# A nanobody against a Streptomyces group II intron maturase-specific domain

Target sequence: MSKEALKRLSAEVRSWHLHTRADLSFVDLARWVNPRVAGWMQYYGRFRRSGLDPLLTRINAYLVRWIRKKYERLRAKRKAIAKMGEIAKRYPRMFAHWPWTVTLAW

Starting nanobody: QVQLVEYGGGSVQAGGYLRLSCVASGSTISNYAVGWYRQAPGKERELVASISDDGSPYYADSVKGRFTISRDNAKNTVYLQMNSLKPEDTAVYYCAALNLRNIDVEYWGQGTQVTVSS

A model of the two together, with the target as the first chain:
């Protein structure tokens, strides 16, 4: 995966502004993210899946920020990370990239 | 409000099979992720299998190849087919549903006993 490709994909993920979309549900986020990220994993991840780690970590960081914004009880970062980690352990296929990011920013 | 009830538990000999059903009422589970969990005496509750809203399954390593999870949204039901049962599979089996539209909302069934004899 080239540096230029990673830069383009990072800019696209940033443009989604996931963390500001408290108007959406978690399933709405997954339905938006999954087709796009699954395609990137298939195209760029065939030989060097670790090249996607910065991108997939960034997506998880946006999801944590989204949880903190949408749920007052989970506004503390440690609580949001714990909640997302619990969901990912129990439902690891909810986001297409979660099987590749088990140890990333949870 | 969603209520979950597990059916299909019982006693079987090792090598046998059972099919568990998790039947939901009160609301559709089409927007829910659903999991099967089990708890043996003296052990913590553990994930056995889960299924997302789109039908994508996940299995714990200890049951992979022997158990199959599936969902039928029209019947508001999630199934766990358990084949090649072992005494180690003996536990109370629970289903749980996580609301994908509100991740603070989760429902649990009361559990059904599965006993596998040597």
């Amino acid at each position: 995966m080239s540096k230029e490709a990673l830069k383009r994909l990072s800019a696209e993920v940033r443009s989604w502004h996931l963390h500001t979309r408290a108007d959406l549900s978690f399933v709405d986020l997954a339905r938006w993210v999954n087709p796009r990220v699954a395609g990137w994993m298939q195209y760029y991840g065939r030989f060097r899946r670790s090249g996607l780690d910065p991108l997939l970590t960034r997506i998880n960081a946006y999801l944590v920020r989204w949880i903190r914004k949408k749920y007052e009880r989970l506004r503390a970062k440690r609580k949001a990370i714990a909640k997302m980690g619990e969901i990912a352990k129990r439902y690891p296929r909810m986001f297409a990239h979660w099987p590749w990011t088990v140890t990333l920013a949870w | 409000q969603v209520q979950l009830v597990e059916y299909g538990g019982g006693s079987v000999q090792a090598g046998g099979y059972l099919r568990l059903s998790c039947v939901a009422s009160g609301s559709t589970i089409s927007n829910y992720a659903v999991g099967w969990y089990r708890q043996a005496p003296g052990k913590e509750r553990e994930l056995v299998a889960s299924i997302s809203d789109d039908g994508s399954p996940y299995y714990a390593d200890s049951v992979k190849g022997r158990f199959t999870i599936s969902r039928d949204n029209a019947k508001n039901t999630v199934y766990l087919q358990m084949n090649s049962l072992k005494p180690e599979d003996t536990a109370v089996y629970y289903c749980a549903a996580l609301n994908l539209r509100n991740i603070d909302v989760e429902y649990w069934g009361q559990g059904t006993q599965v006993t596998v004899s040597s």

The target was a group II intron maturase-specific domain-containing protein from Streptomyces, possibly just one domain of it. The site combined helical residues, including Phe26, Val27, Ile67, Ile87 and Arg90, with loop residues such as Tyr71 and Tyr91 to Met94. The nanobody's CDR3 covered the hydrophobic part, while its CDR1, CDR2 and framework gathered around target Arg90 and Tyr91. Numbering is sequential along each chain and follows no antibody scheme.

All structures and binding effects were computed, with a model scoring each interface, and none was measured. Each variant was built on the incumbent, the best design so far, and compared with it.

## CDR3 and the hydrophobic patch

Glutamate in place of Asp104 scored above the starting design and became the incumbent. The aspartate had packed on target Tyr71 and formed a salt bridge with Arg73; the longer glutamate kept only the packing. Elsewhere, binder Arg101 gained a hydrogen bond to target Ser25, and binder Trp108 settled against Arg90. The benefit may have come from these adjustments, and the salt bridge appeared dispensable.

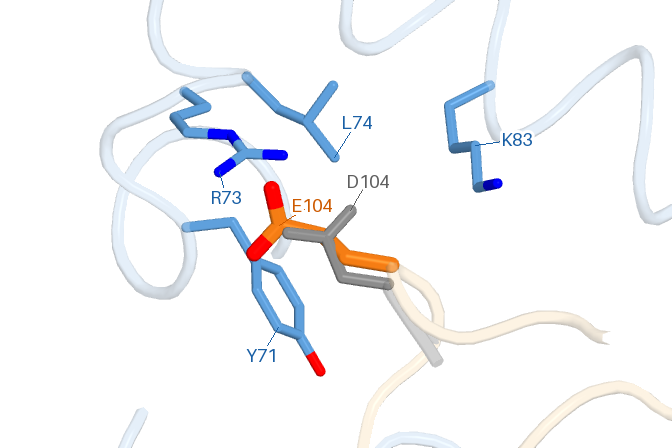
Glutamate (orange) in place of Asp104 (gray), with target Tyr71, Arg73, Leu74 and Lys83 in blue. Dashes in these pictures mark polar contacts in a single prediction; only those that persist from model to model count as bonds in the text.

With leucine in place of Val105, the design scored about level with the incumbent, which stayed. Neither side chain made lasting contact with the target, so the extra carbon had no obvious partner.

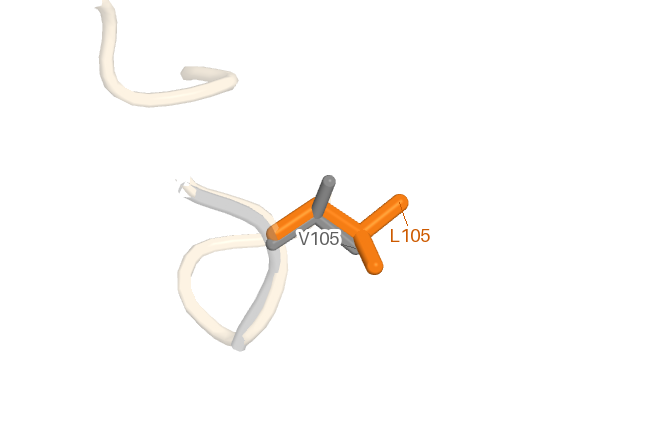
Leucine in place of Val105, with no target residue near enough to draw.

Arginine in place of Ile103 scored far below the incumbent. The isoleucine had nestled among target Phe26, Ile67, Tyr71 and Ile87, its backbone hydrogen-bonded to Tyr71 and Lys83. The variant could not be placed with confidence, plausibly because a long, charged side chain suited this hydrophobic pocket poorly.

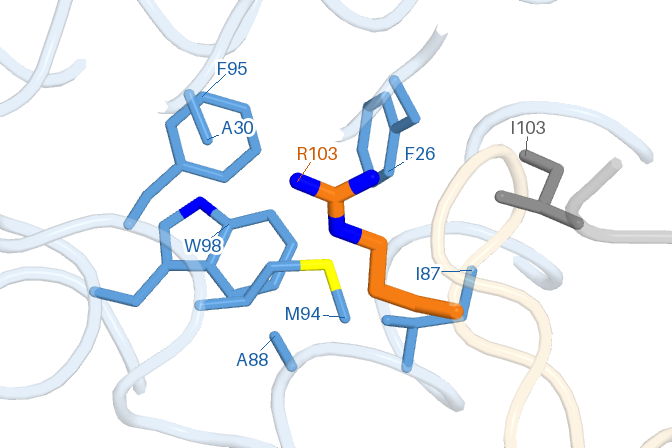
Arginine in place of Ile103, laid onto the earlier pose near target Phe26, Ile87, Met94 and Phe95.

Isoleucine in place of Leu98 also fell far below. The leucine had rested on target Ile87 and Tyr91, whereas its isomer yielded no reliable pose. Since both are hydrophobic, shape was the likely issue: isoleucine branches closer to the backbone.

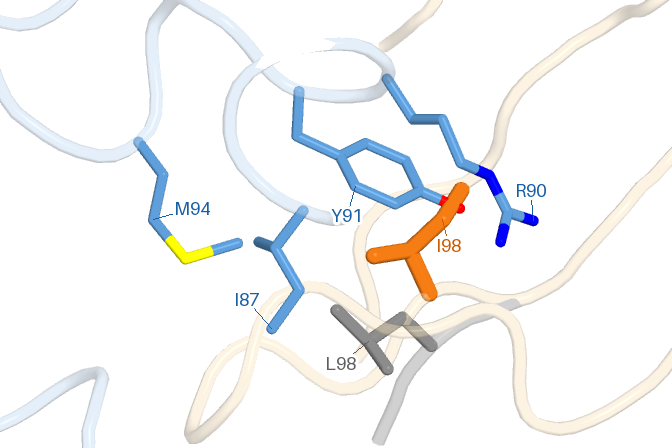
Isoleucine in place of Leu98, laid onto the earlier pose beside target Ile87, Arg90, Tyr91 and Met94.

## Around target Arg90 and Tyr91

Glutamine in place of Ser50, in CDR2, scored below the incumbent. The serine had packed on target Tyr91 and hydrogen-bonded to the backbone of Arg90. Glutamine kept the packing but lost the bond, and binder Leu47 came away from Arg90. Binder Glu106 gained a hydrogen bond to Tyr91 and left the like charge of target Glu86, but this apparently did not compensate.

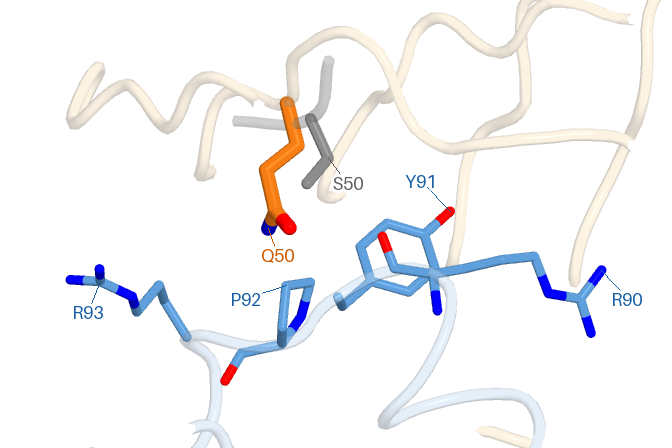
Glutamine in place of Ser50, with target Arg90, Tyr91, Pro92 and Arg93.

A variant with leucine in place of Ala97, at the base of CDR3, came in far below the incumbent. The alanine had only grazed target Tyr91, and with leucine the complex became uncertain. That light contact may have concealed a space too tight for a larger residue.

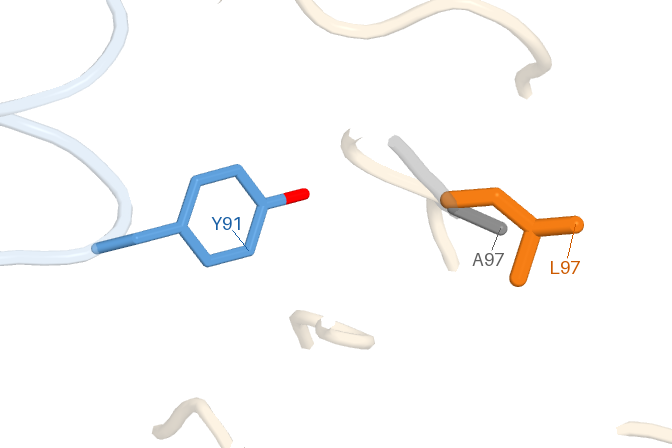
Leucine in place of Ala97, laid onto the earlier pose next to target Tyr91.

Methionine in place of Tyr58 scored far below too. The CDR2 tyrosine had lain against target Pro92 and Arg93, while methionine reached only Pro92. Although the backbone of binder Ala33 gained a hydrogen bond to Tyr91, a flexible chain was probably a poor substitute for a broad ring on this loop.

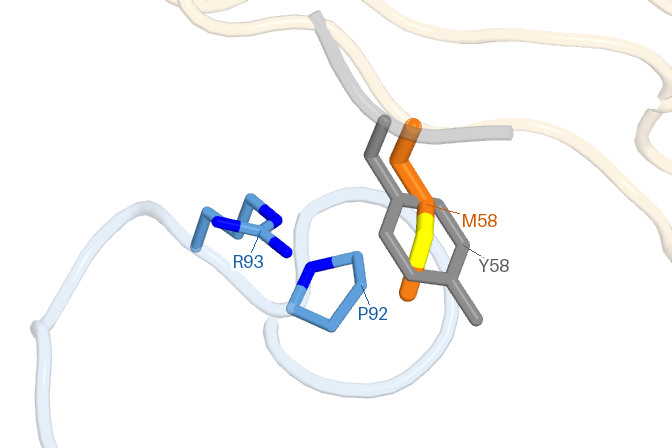
Methionine in place of Tyr58, with target Pro92 and Arg93.

Serine in place of Ala33, together with proline in place of Gly35, put the score far below the incumbent's. Ala33 had packed on target Tyr91 and Gly35 had brushed it, but the variant had no dependable pose. Serine added polarity beside the ring and proline could have distorted the strand; their effects could not be separated.

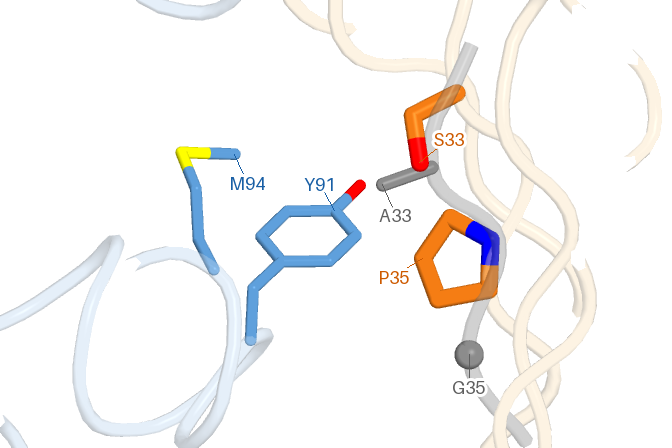
Serine in place of Ala33 and proline in place of Gly35, with target Tyr91 and Met94.

Isoleucine in place of Ser50 scored far below the incumbent, a larger drop than with glutamine, and left the binding mode unresolved. Its side chain could not reproduce the serine's hydrogen bond to the target's Arg90 backbone. Both substitutions suggested a need for something small and polar here.

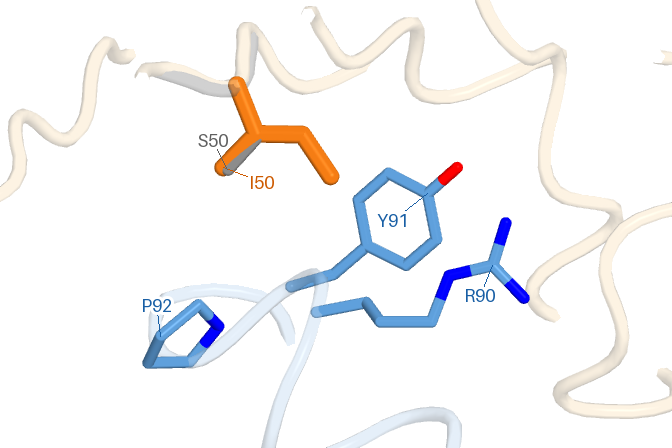
Isoleucine in place of Ser50, laid onto the earlier pose by target Arg90, Tyr91 and Pro92.

Phenylalanine in place of Leu98, paired with asparagine in place of Glu106, landed far below the incumbent. Leu98 had fitted against target Ile87 and Tyr91, and Glu106 had formed a salt bridge with Arg90 despite lying near Glu86. No trustworthy pose emerged, and the bulkier ring, the lost charge or both could have been responsible.

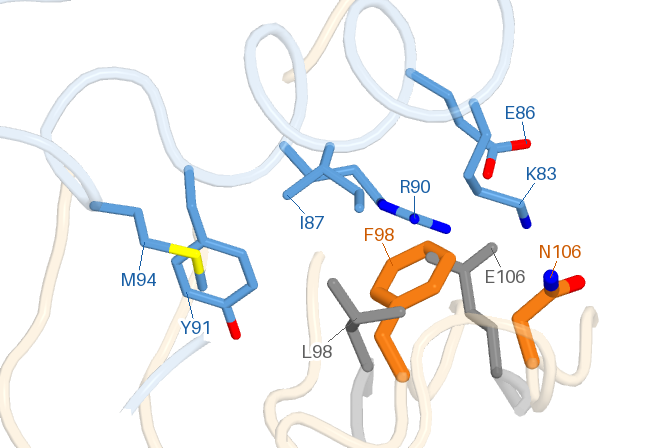
Phenylalanine in place of Leu98 and asparagine in place of Glu106, with target Glu86, Ile87, Arg90 and Tyr91.

## The CDR3 and CDR1 contacts

Leucine in place of Ile103 scored far below the incumbent. The isoleucine's fit among target Phe26, Ile67, Tyr71 and Ile87 gave way to an uncertain pose, though size and hydrophobicity were preserved. The pocket, or the loop conformation that reached it, seemed to depend on isoleucine's particular branching.

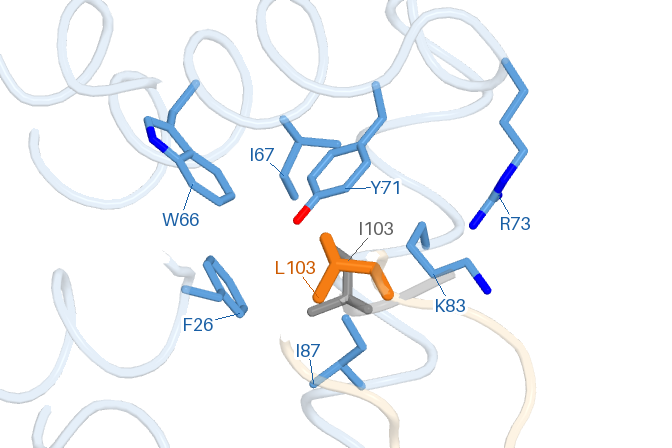
Leucine in place of Ile103, with target Phe26, Ile67, Tyr71 and Ile87 among the residues drawn.

Arginine in place of Ser30, combined with leucine in place of Val105, scored above the incumbent, and both were carried forward. Ser30 had made no lasting contact, and the arginine merely skimmed target Arg31. Position 105 stayed clear of the target, and binder Trp108 lost its packing on Arg90. Because Leu105 alone had changed little, the gain presumably involved Arg30, alone or in combination, but the contacts did not explain it.

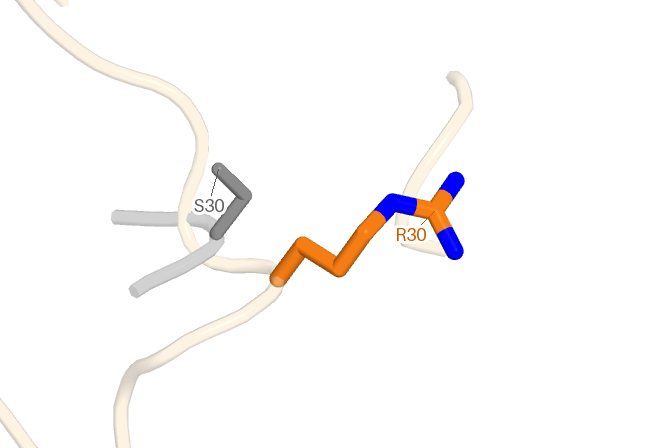
Arginine in place of Ser30, with no target residue within drawing range.

With tyrosine in place of Gly35, the score dropped far below the new incumbent's. Where glycine had scarcely met target Tyr91, the ring packed on both Arg90 and Tyr91, and binder Arg101 moved away from the like charge of target Arg31. These seemingly helpful changes did not account for the fall; the added bulk may have strained a close fit.

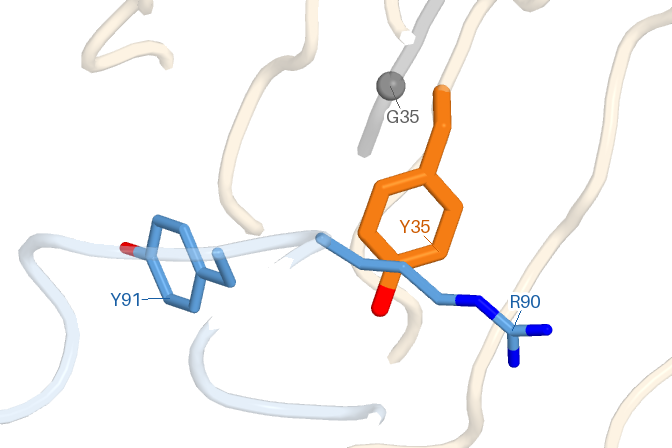
Tyrosine in place of Gly35, with target Arg90 and Tyr91.

Lysine in place of Arg101, along with arginine in place of Glu104, scored far below the incumbent. Arg101 had hydrogen-bonded to target Ser25, packed on Val27 and formed a salt bridge with Asp28, while Glu104 had leaned on Tyr71. Neither new residue held a contact. The pose shifted, separating binder Leu47 and Ser50 from Arg90 and binder Asp53 from Arg31. Lysine's smaller hydrogen-bonding group or a new positive charge near target Arg73 might have contributed, but neither was tried alone.

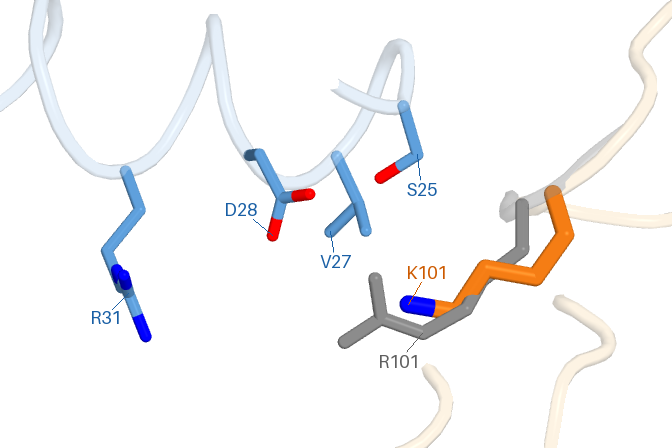
Lysine in place of Arg101, with target Ser25, Val27, Asp28 and Arg31.

## The Arg93 loop and the CDR3 pocket

Valine in place of Pro57 scored below the incumbent. Both residues made only glancing contact with target Arg93, so the contacts offered no explanation. Proline's rigidity may have helped hold CDR2 in shape.

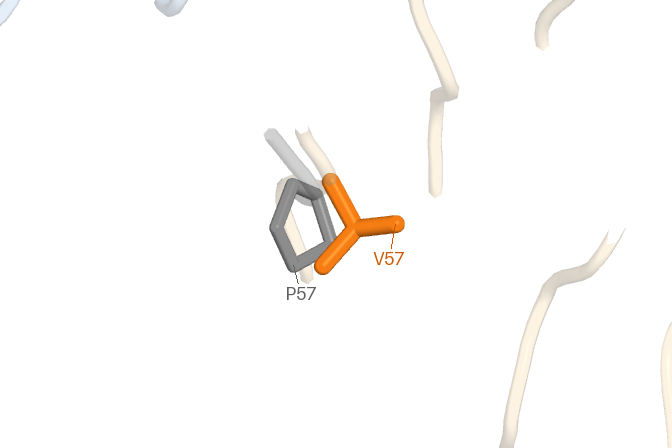
Valine in place of Pro57, with no target residue close enough to show.

Glutamate in place of Ile103 ended far below the incumbent, without a credible pose. The isoleucine had packed on target Phe26, Ile67, Tyr71, Lys83 and Ile87. Burying a carboxylate there was probably costly even with Lys83 nearby, and like arginine and leucine, glutamate lacked isoleucine's shape.

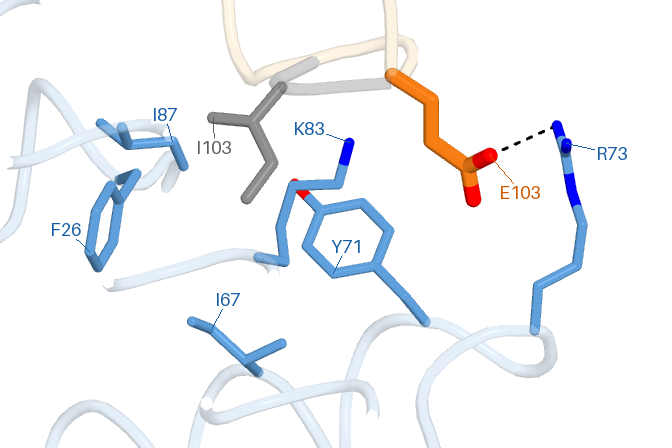
Glutamate in place of Ile103, with target Phe26, Ile67, Tyr71, Lys83 and Ile87 among the residues drawn.

Threonine in place of Ser52 scored above the incumbent and succeeded it. The serine had hardly reached target Arg93, whereas threonine packed on both Arg93 and Met94. Its extra methyl group probably filled a small gap while preserving the hydroxyl. Binder Arg101 also lost its packing on Val27 and drew away from the like charge of Arg31.

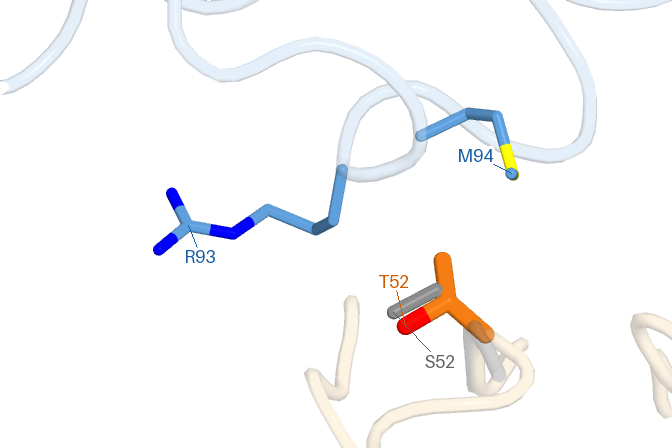
Threonine in place of Ser52, with target Arg93 and Met94.

## The whole interface

The best design carried Arg30, Thr52, Glu104 and Leu105. It scored far above the starting nanobody, and its interface was predicted with confidence.

Final nanobody: QVQLVEYGGGSVQAGGYLRLSCVASGSTIRNYAVGWYRQAPGKERELVASITDDGSPYYADSVKGRFTISRDNAKNTVYLQMNSLKPEDTAVYYCAALNLRNIELEYWGQGTQVTVSS

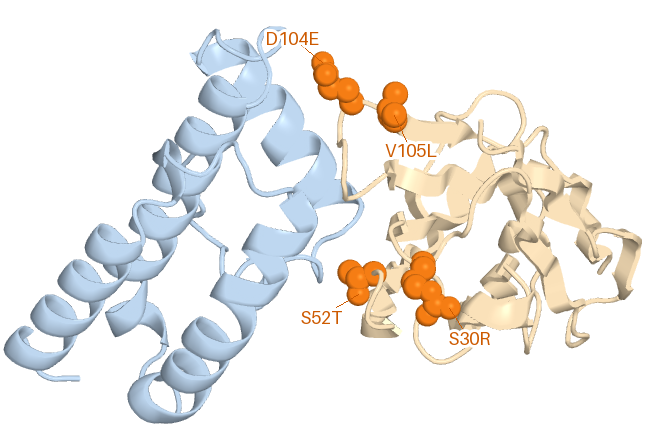
The final complex, with the target in pale blue, the nanobody in pale orange and the substituted side chains as orange spheres.

The predictions favored precisely shaped hydrophobic residues in CDR3: isoleucine at 103 among target Phe26, Ile67, Tyr71 and Ile87, and leucine at 98 against Ile87 and Tyr91. Around target Arg90 and Tyr91, they favored small binder residues, namely Gly35, Ala97 and the hydrogen-bonding Ser50. Along target Pro92 to Met94, they preferred threonine at 52, a ring at 58 and proline at 57. At the periphery, glutamate at 104 and the pairing of Arg30 with Leu105 were favored for less evident reasons.

The best model also retained salt bridges from binder Asp53, Arg101 and Glu106 to target Arg31, Asp28 and Arg90, respectively. Binder Tyr37 and Leu47 lay against Arg90, Ala33 against Tyr91, and Leu100 against Phe26, Val27 and Met94, though none of these positions was varied alone. For predicted binding, the changes to avoid were charge at 103, added bulk beside target Tyr91, and even swaps between leucine and isoleucine at 98 or 103.